Researcher: A phenylalanine sits on a strand of our target, small ribosomal subunit protein uS17 from Pseudomonadota, in a site rich in lysine and arginine.

The target sequence is: MPKRILQGRVTSDKNEQTITVLVERRFKHPVLHKIVRSSKKYRAHDALNQFKVGDSVRIIESAPMSKTKRWTVLTDDAVTQAAEA

The starting minibinder is: SEIRRIRRLLRRRIRRLIRIARRSRGEEKRLLAGLALLLMLELNKLENKYEIDDGEADQMMEDFMEEYEREQQQ

A model of the two together, with the target as the first chain:
């Protein structure tokens, strides 16, 4: 199964190596035929403490062995290496 | 805790609604999908308040809505 990638904005960076990322999704309401926006916060591992509140970030689904943190920040090095492959 | 219990009940209810909606058609499918979406929005407000990041319901709803939209274009 491919790992999911989400994009959002950092809303908290107060814990070491952990950020909170707000991800917005848009749904077309099947009855009202309107766009409904849903926001969900995710905790992600930021091993290098690179990201601060307000930063735009992508997060990737990590191994599902822990229910408290299932996401890791996606860095430019990982994206560059994936594009070269 | 009581918040965790309420969250689990809402998630199960959303999951059940999506399951039923998948095997439903027409107006019934639309109404069930709309209700599931409404409950997911309320669950997200609760989970955001308490920083619970279990995205299972969000993923199920996103997968279902993508499937639903694809069916509407066929």
């Amino acid at each position: 199964m491919p790992k999911r990638i989400l994009q959002g904005r950092v809303t908290s960076d107060k814990n070491e190596q952990t950020i909170t990322v707000l991800v917005e999704r848009r749904f077309k309401h099947p009855v009202l035929h309107k766009i409904v926006r849903s926001s969900k916060k995710y905790r992600a591992h930021d091993a290098l403490n690179q990201f601060k509140v307000g930063d735009s970030v992508r997060i990737i689904e990590s191994a599902p062995m822990s229910k408290t943190k299932r996401w890791t920040v996606l860095t430019d090095d990982a994206v560059t290496q994936a594009a070269e492959a | 805790s009581e918040i965790r219990r309420i969250r689990r009940l809402l998630r199960r209810r959303i999951r059940r609604l999506i399951r039923i909606a998948r095997r439903s058609r027409g107006e019934e499918k639309r109404l069930l999908a709309g209700l599931a979406l409404l409950l997911m929005l309320e669950l997200n407000k609760l989970e955001n308040k308490y920083e619970i990041d279990d995205g299972e319901a969000d993923q199920m709803m996103e997968d279902f809505m993508e499937e639903y939209e694809r069916e509407q274009q066929q």

Modeller: That is the target's Phe27, touched by the binder's second and third helices. All structures and binding effects here are computed predictions, not laboratory measurements.

Researcher: Binder Ala33, in helix 2, grazes target Pro30. What does alanine 33 to tyrosine do?

Modeller: Predicted affinity falls below that of the start. No reliable pose emerges, so crowding by the ring is only a guess.

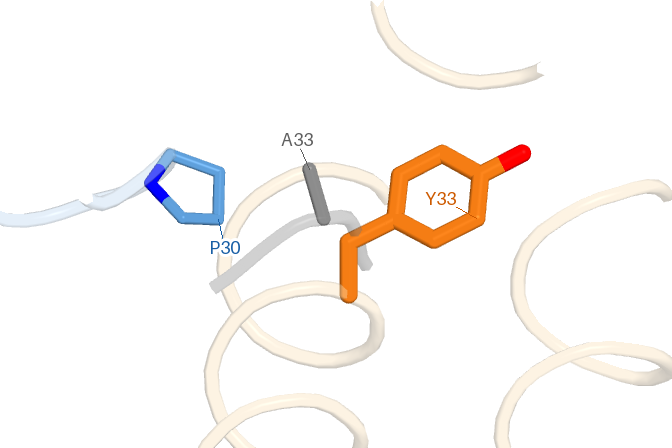
Alanine 33 to tyrosine near target Pro30, with the old side chain gray, the new one orange and the target blue. Throughout, dashed lines are the polar contacts of just the one model drawn; the text counts only contacts that most of the models share.

Researcher: Binder Asn44, further along, hydrogen-bonds to target Ser38 and rests against Lys40. What about asparagine 44 to arginine?

Modeller: The design scores below the start. Its placement is uncertain, but a positive side chain may be unwelcome beside target Lys40.

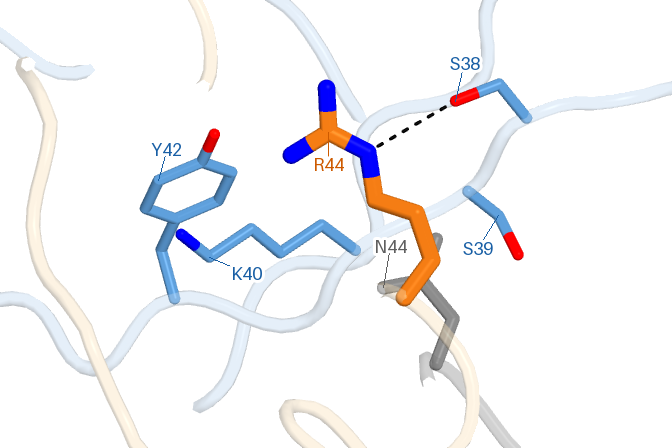
Asparagine 44 to arginine, with target Ser38, Ser39, Lys40 and Tyr42.

Researcher: On the same helix, Asn48 hydrogen-bonds to the backbone of target Ser39 and Lys41. And asparagine 48 to glutamine?

Modeller: It is predicted to bind more weakly. Glutamine touches target Lys40 and keeps the Lys41 bond, but loses Ser39. The longer amide probably cannot bridge both backbone sites.

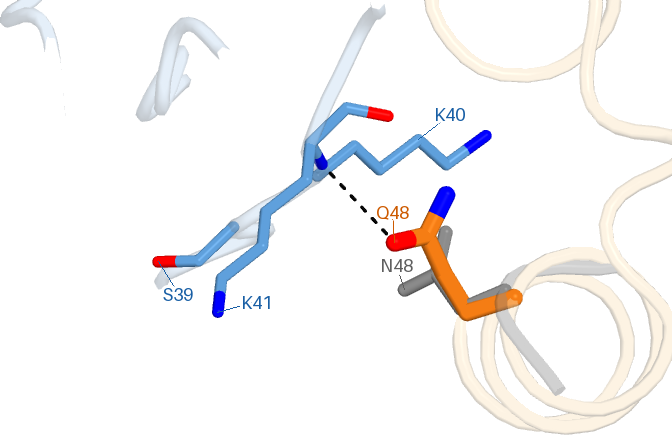
Asparagine 48 to glutamine, with target Ser39, Lys40 and Lys41.

Researcher: Binder Leu31, in helix 2, brushes target Val31. How does leucine 31 to isoleucine fare?

Modeller: Predicted affinity is about level, so the start is retained. Isoleucine makes equally slight contact, suggesting a peripheral position.

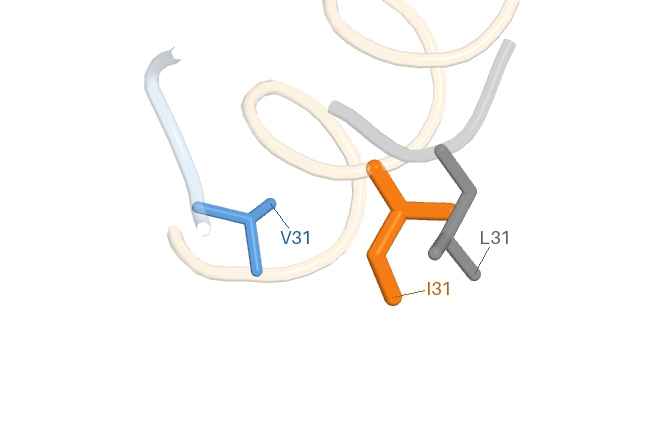
Leucine 31 to isoleucine beside target Val31.

Researcher: Asp53, in the binder's loop, touches target Tyr42 and holds Arg43 by a salt bridge and a bond to its backbone. What of aspartate 53 to tyrosine?

Modeller: It scores about the same and is not kept. Tyrosine lies against target Thr20, Lys41 and Arg43, perhaps making up in packing for the lost polar bonds.

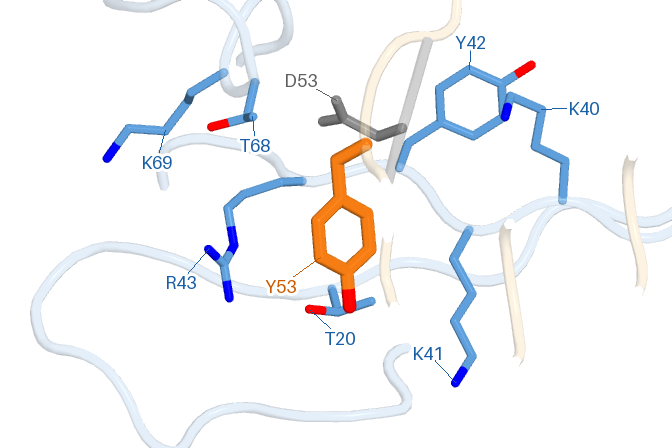
Aspartate 53 to tyrosine among target residues including Thr20, Lys41, Tyr42 and Arg43.

Researcher: Binder Leu38, in helix 2, has no lasting target contact. What happens with leucine 38 to serine?

Modeller: Predicted affinity rises, making this the best design so far. The serine hydrogen-bonds to target His29, as does the backbone of binder Gly34, while binder Arg30 bonds to target Pro30's backbone. A small polar side chain may let the helix settle closer.

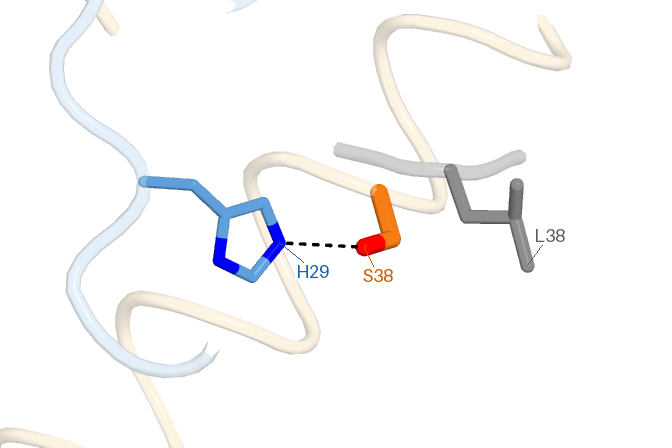
Leucine 38 to serine beside target His29.

Researcher: With that serine in place, binder Leu37 nestles against target Phe27, His29 and Val36. What about leucine 37 to phenylalanine?

Modeller: The modelled interaction gets weaker. The ring keeps those partners and adds target Pro30, but the newly gained hydrogen bonds disappear. Its bulk probably displaces the helix.

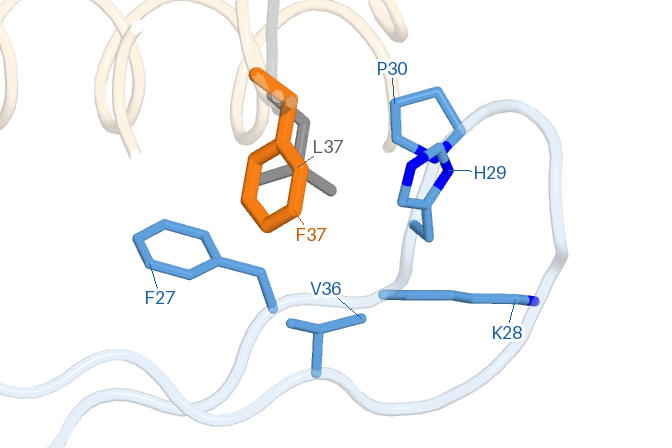
Leucine 37 to phenylalanine, with target Phe27, His29, Pro30 and Val36.

Researcher: And leucine 37 to lysine, against the same patch?

Modeller: Predicted affinity falls sharply, and no dependable pose is found. Burying a charge there is probably costly. Both swaps suggest a need for a moderately sized hydrophobic residue.

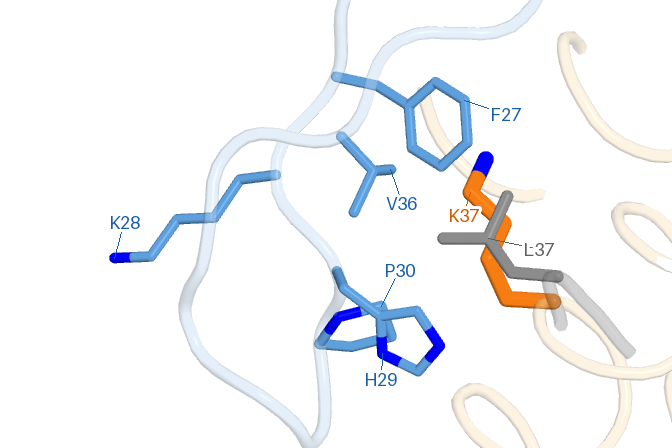
Leucine 37 to lysine, with target Phe27, His29, Pro30 and Val36.

Researcher: Binder Arg30, in helix 2, leans on target Pro30 and bonds to its backbone. What does arginine 30 to tyrosine do?

Modeller: It is predicted to diminish binding. Tyrosine touches target Pro30 and Val31 without that bond, and binder Gly34 loses its bond to target His29. The added packing apparently cannot compensate.

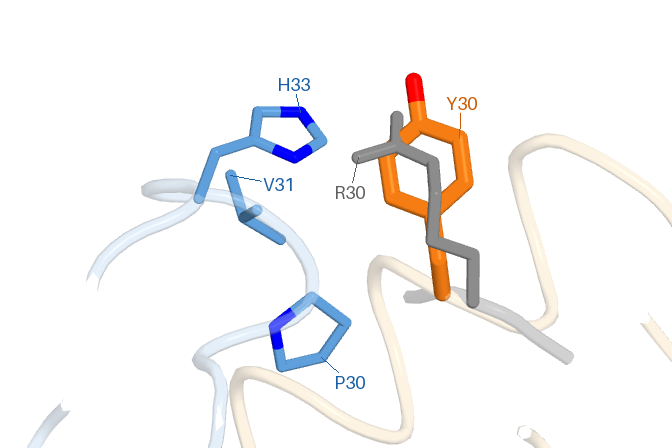
Arginine 30 to tyrosine, with target Pro30, Val31 and His33.

Researcher: Nearby, binder Leu32 makes no consistent target contact. And leucine 32 to alanine?

Modeller: Predicted binding is essentially unchanged, and leucine stays. Alanine does not engage the target either, which probably explains it.

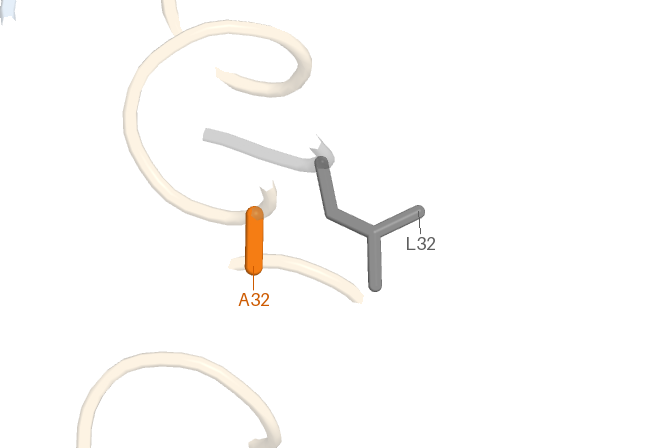
Leucine 32 to alanine, with no target residue close enough to draw.

Researcher: Binder Asn44 now hydrogen-bonds to target Ser38 and Lys40. What about asparagine 44 to tryptophan?

Modeller: That scores below the best design so far. The ring lies against target Phe27, Ser38 and Lys40, but the bonds go, and binder Leu37, Met40 and Leu41 lose contacts. It seems too bulky.

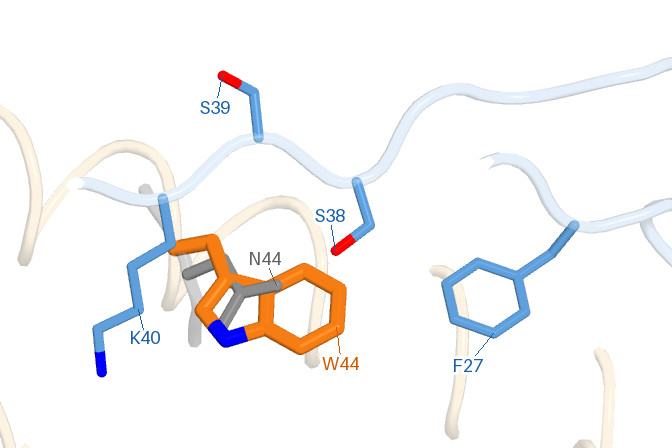
Asparagine 44 to tryptophan, with target Phe27, Ser38, Ser39 and Lys40.

Researcher: Binder Met40, in helix 2, rests on target Phe27. How does methionine 40 to valine fare?

Modeller: Predicted affinity holds about steady, and the swap is dropped. Valine leaves target Phe27 and only skims target Ser38, so methionine's ring contact appears dispensable.

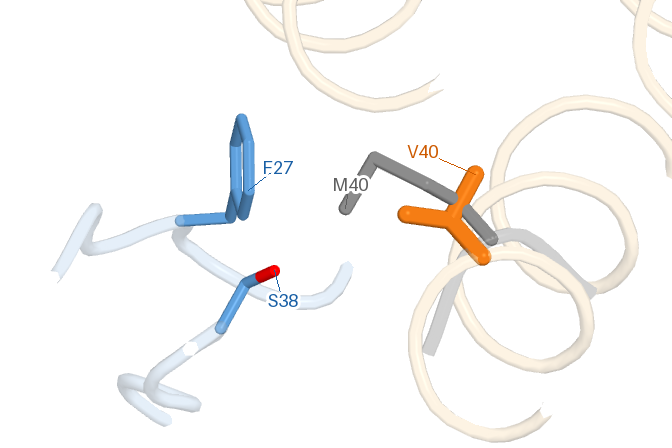
Methionine 40 to valine, with target Phe27 and Ser38.

Researcher: In helix 3, binder Gln59 lies against target Arg4. What of glutamine 59 to aspartate?

Modeller: It scores roughly level, so glutamine stays. Aspartate forms salt bridges with target Arg4 and Arg25, but the cost of stripping water from the charges may cancel their benefit.

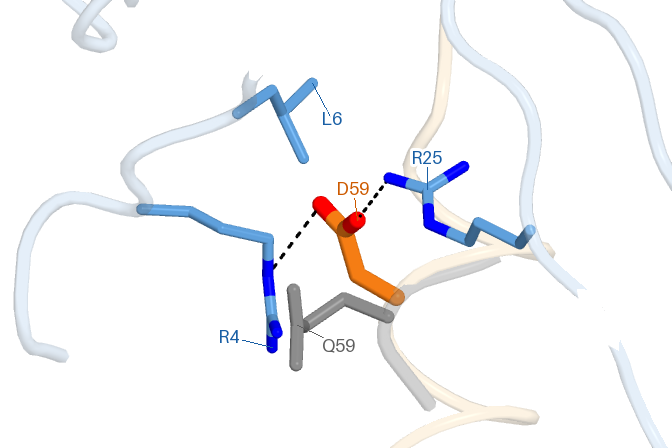
Glutamine 59 to aspartate, with target Arg4, Leu6 and Arg25.

Researcher: Binder Asn48 still bridges the backbone of target Ser39 and Lys41, and touches Lys40. What does asparagine 48 to glutamine do in this background?

Modeller: The modelled interaction gets weaker again. This time glutamine has no stable target contact, reinforcing the idea that length matters here.

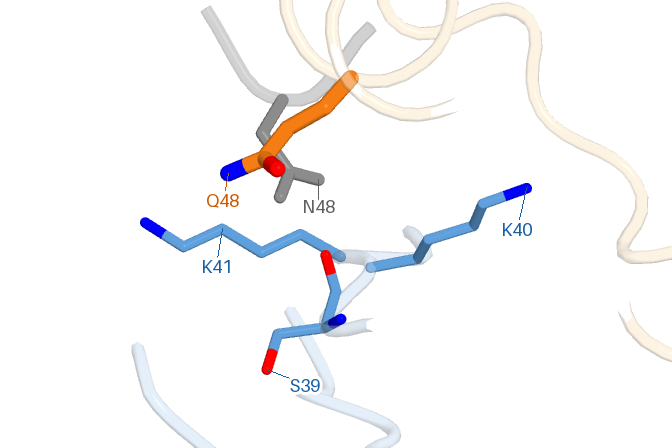
Asparagine 48 to glutamine beside target Ser39, Lys40 and Lys41.

Researcher: Back at binder Gln59, against target Arg4, what about glutamine 59 to methionine?

Modeller: It is predicted to boost binding and is carried forward with the serine. Methionine keeps target Arg4 and also reaches Trp71. A flexible nonpolar chain plausibly suits both the arginine's hydrocarbon stem and the aromatic ring.

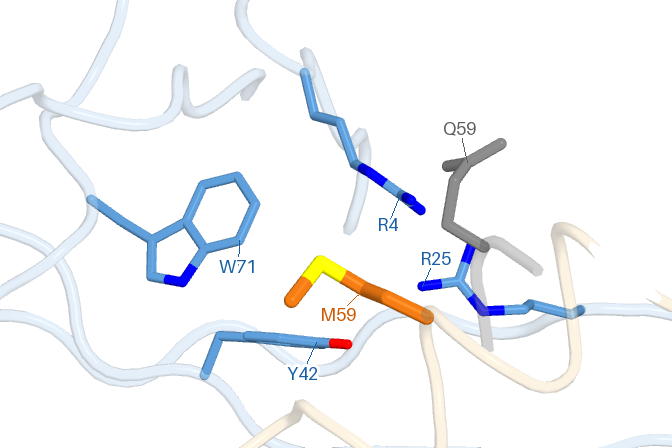
Glutamine 59 to methionine, with target Arg4, Arg25, Tyr42 and Trp71.

Researcher: Ile52, in the binder's loop, bonds through its own backbone to target Lys40. And isoleucine 52 to phenylalanine?

Modeller: This design is predicted to bind more tightly and becomes the best design so far. That bond remains, while binder Glu51 gains a backbone hydrogen bond and a salt bridge to target Arg43, and binder Asp53's backbone bonds to target Trp71. The ring adds no contact itself, so it may act by reshaping the loop.

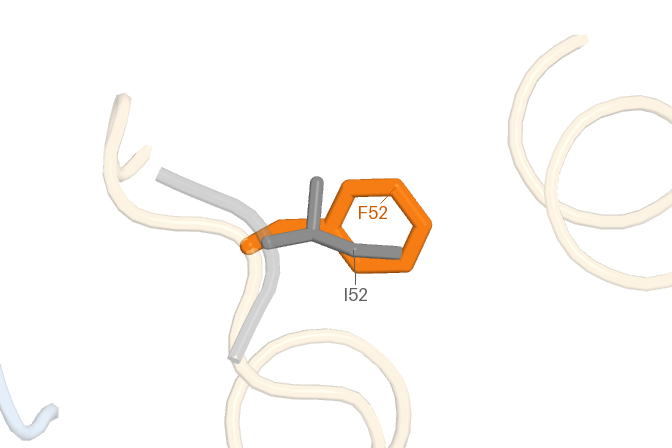
Isoleucine 52 to phenylalanine, with no target residue near enough to draw.

Researcher: Binder Glu47, in helix 2, now only brushes target Lys40. What does glutamate 47 to alanine do?

Modeller: Predicted affinity falls steeply. Alanine also brushes target Lys40, so the local contacts do not explain it. Binder Asn44 and Glu51 lose hydrogen bonds to target Ser39 and Arg43, respectively, so the negative charge may help position the binder on this basic surface.

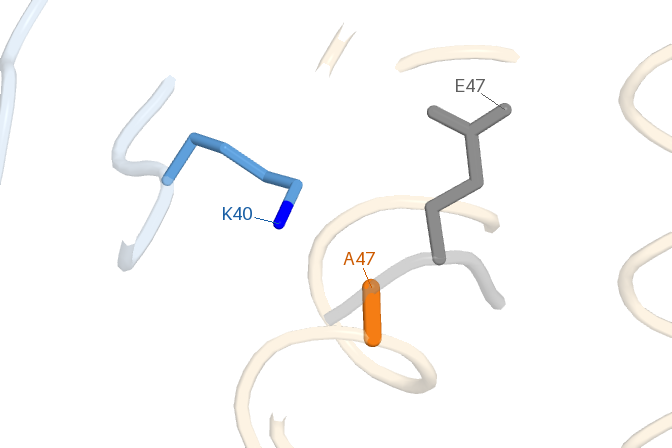
Glutamate 47 to alanine beside target Lys40.

Researcher: Binder Asn44 now bonds to target Ser38 and the backbone of Ser39. How does asparagine 44 to arginine fare here?

Modeller: It scores far below the best design so far. Arginine loses both bonds and presses against target Lys40, where the like charges probably repel. As with tryptophan, a large residue seems unable to replace the compact amide.

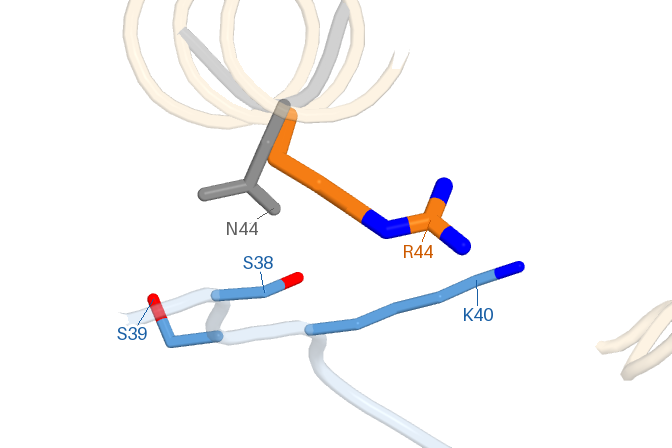
Asparagine 44 to arginine, with target Ser38, Ser39 and Lys40.

Researcher: Which design is best overall?

Modeller: The one combining leucine 38 to serine, glutamine 59 to methionine and isoleucine 52 to phenylalanine. It is predicted to bind far more tightly than the start, with a confidently modelled interface.

Its sequence is: SEIRRIRRLLRRRIRRLIRIARRSRGEEKRLLAGLALSLMLELNKLENKYEFDDGEADMMMEDFMEEYEREQQQ

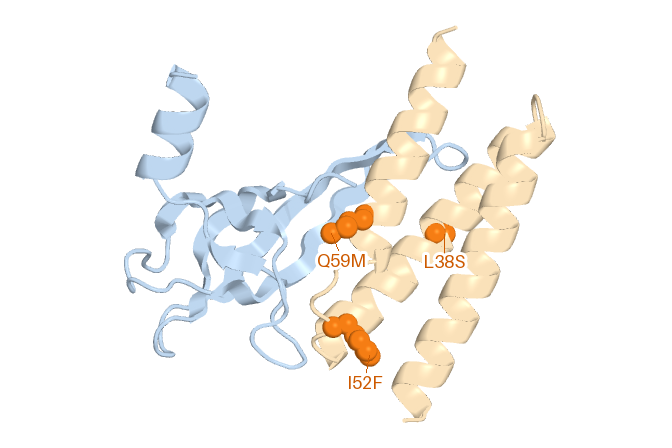
The final complex, with the target pale blue, the binder pale orange and side chains differing from the start as orange spheres.

Researcher: So what does this target want from a binder?

Modeller: Around target Phe27, His29 and Pro30, the predictions favor a medium hydrophobic side chain, binder Leu37, with hydrogen bonds from binder Arg30 and Ser38. Along the target strand from Ser38 to Lys41, they favor short amides at binder positions 44 and 48, with glutamate retained at 47. They also prefer phenylalanine at binder position 52, and methionine at 59 facing target Arg4 and Trp71.

Binder Glu51 and Asp53 pair with target Arg43, though position 53 tolerates tyrosine in the starting design. Binder Asp58, Glu62 and Asp63 meet target arginines, and binder Met61, Met65 and Tyr68 cover target Phe27 and Pro30, but no swap tests their importance.

The predictions disfavor large rings at binder positions 30, 33, 37 and 44, positive charge at 37 or 44, and a longer amide at 48.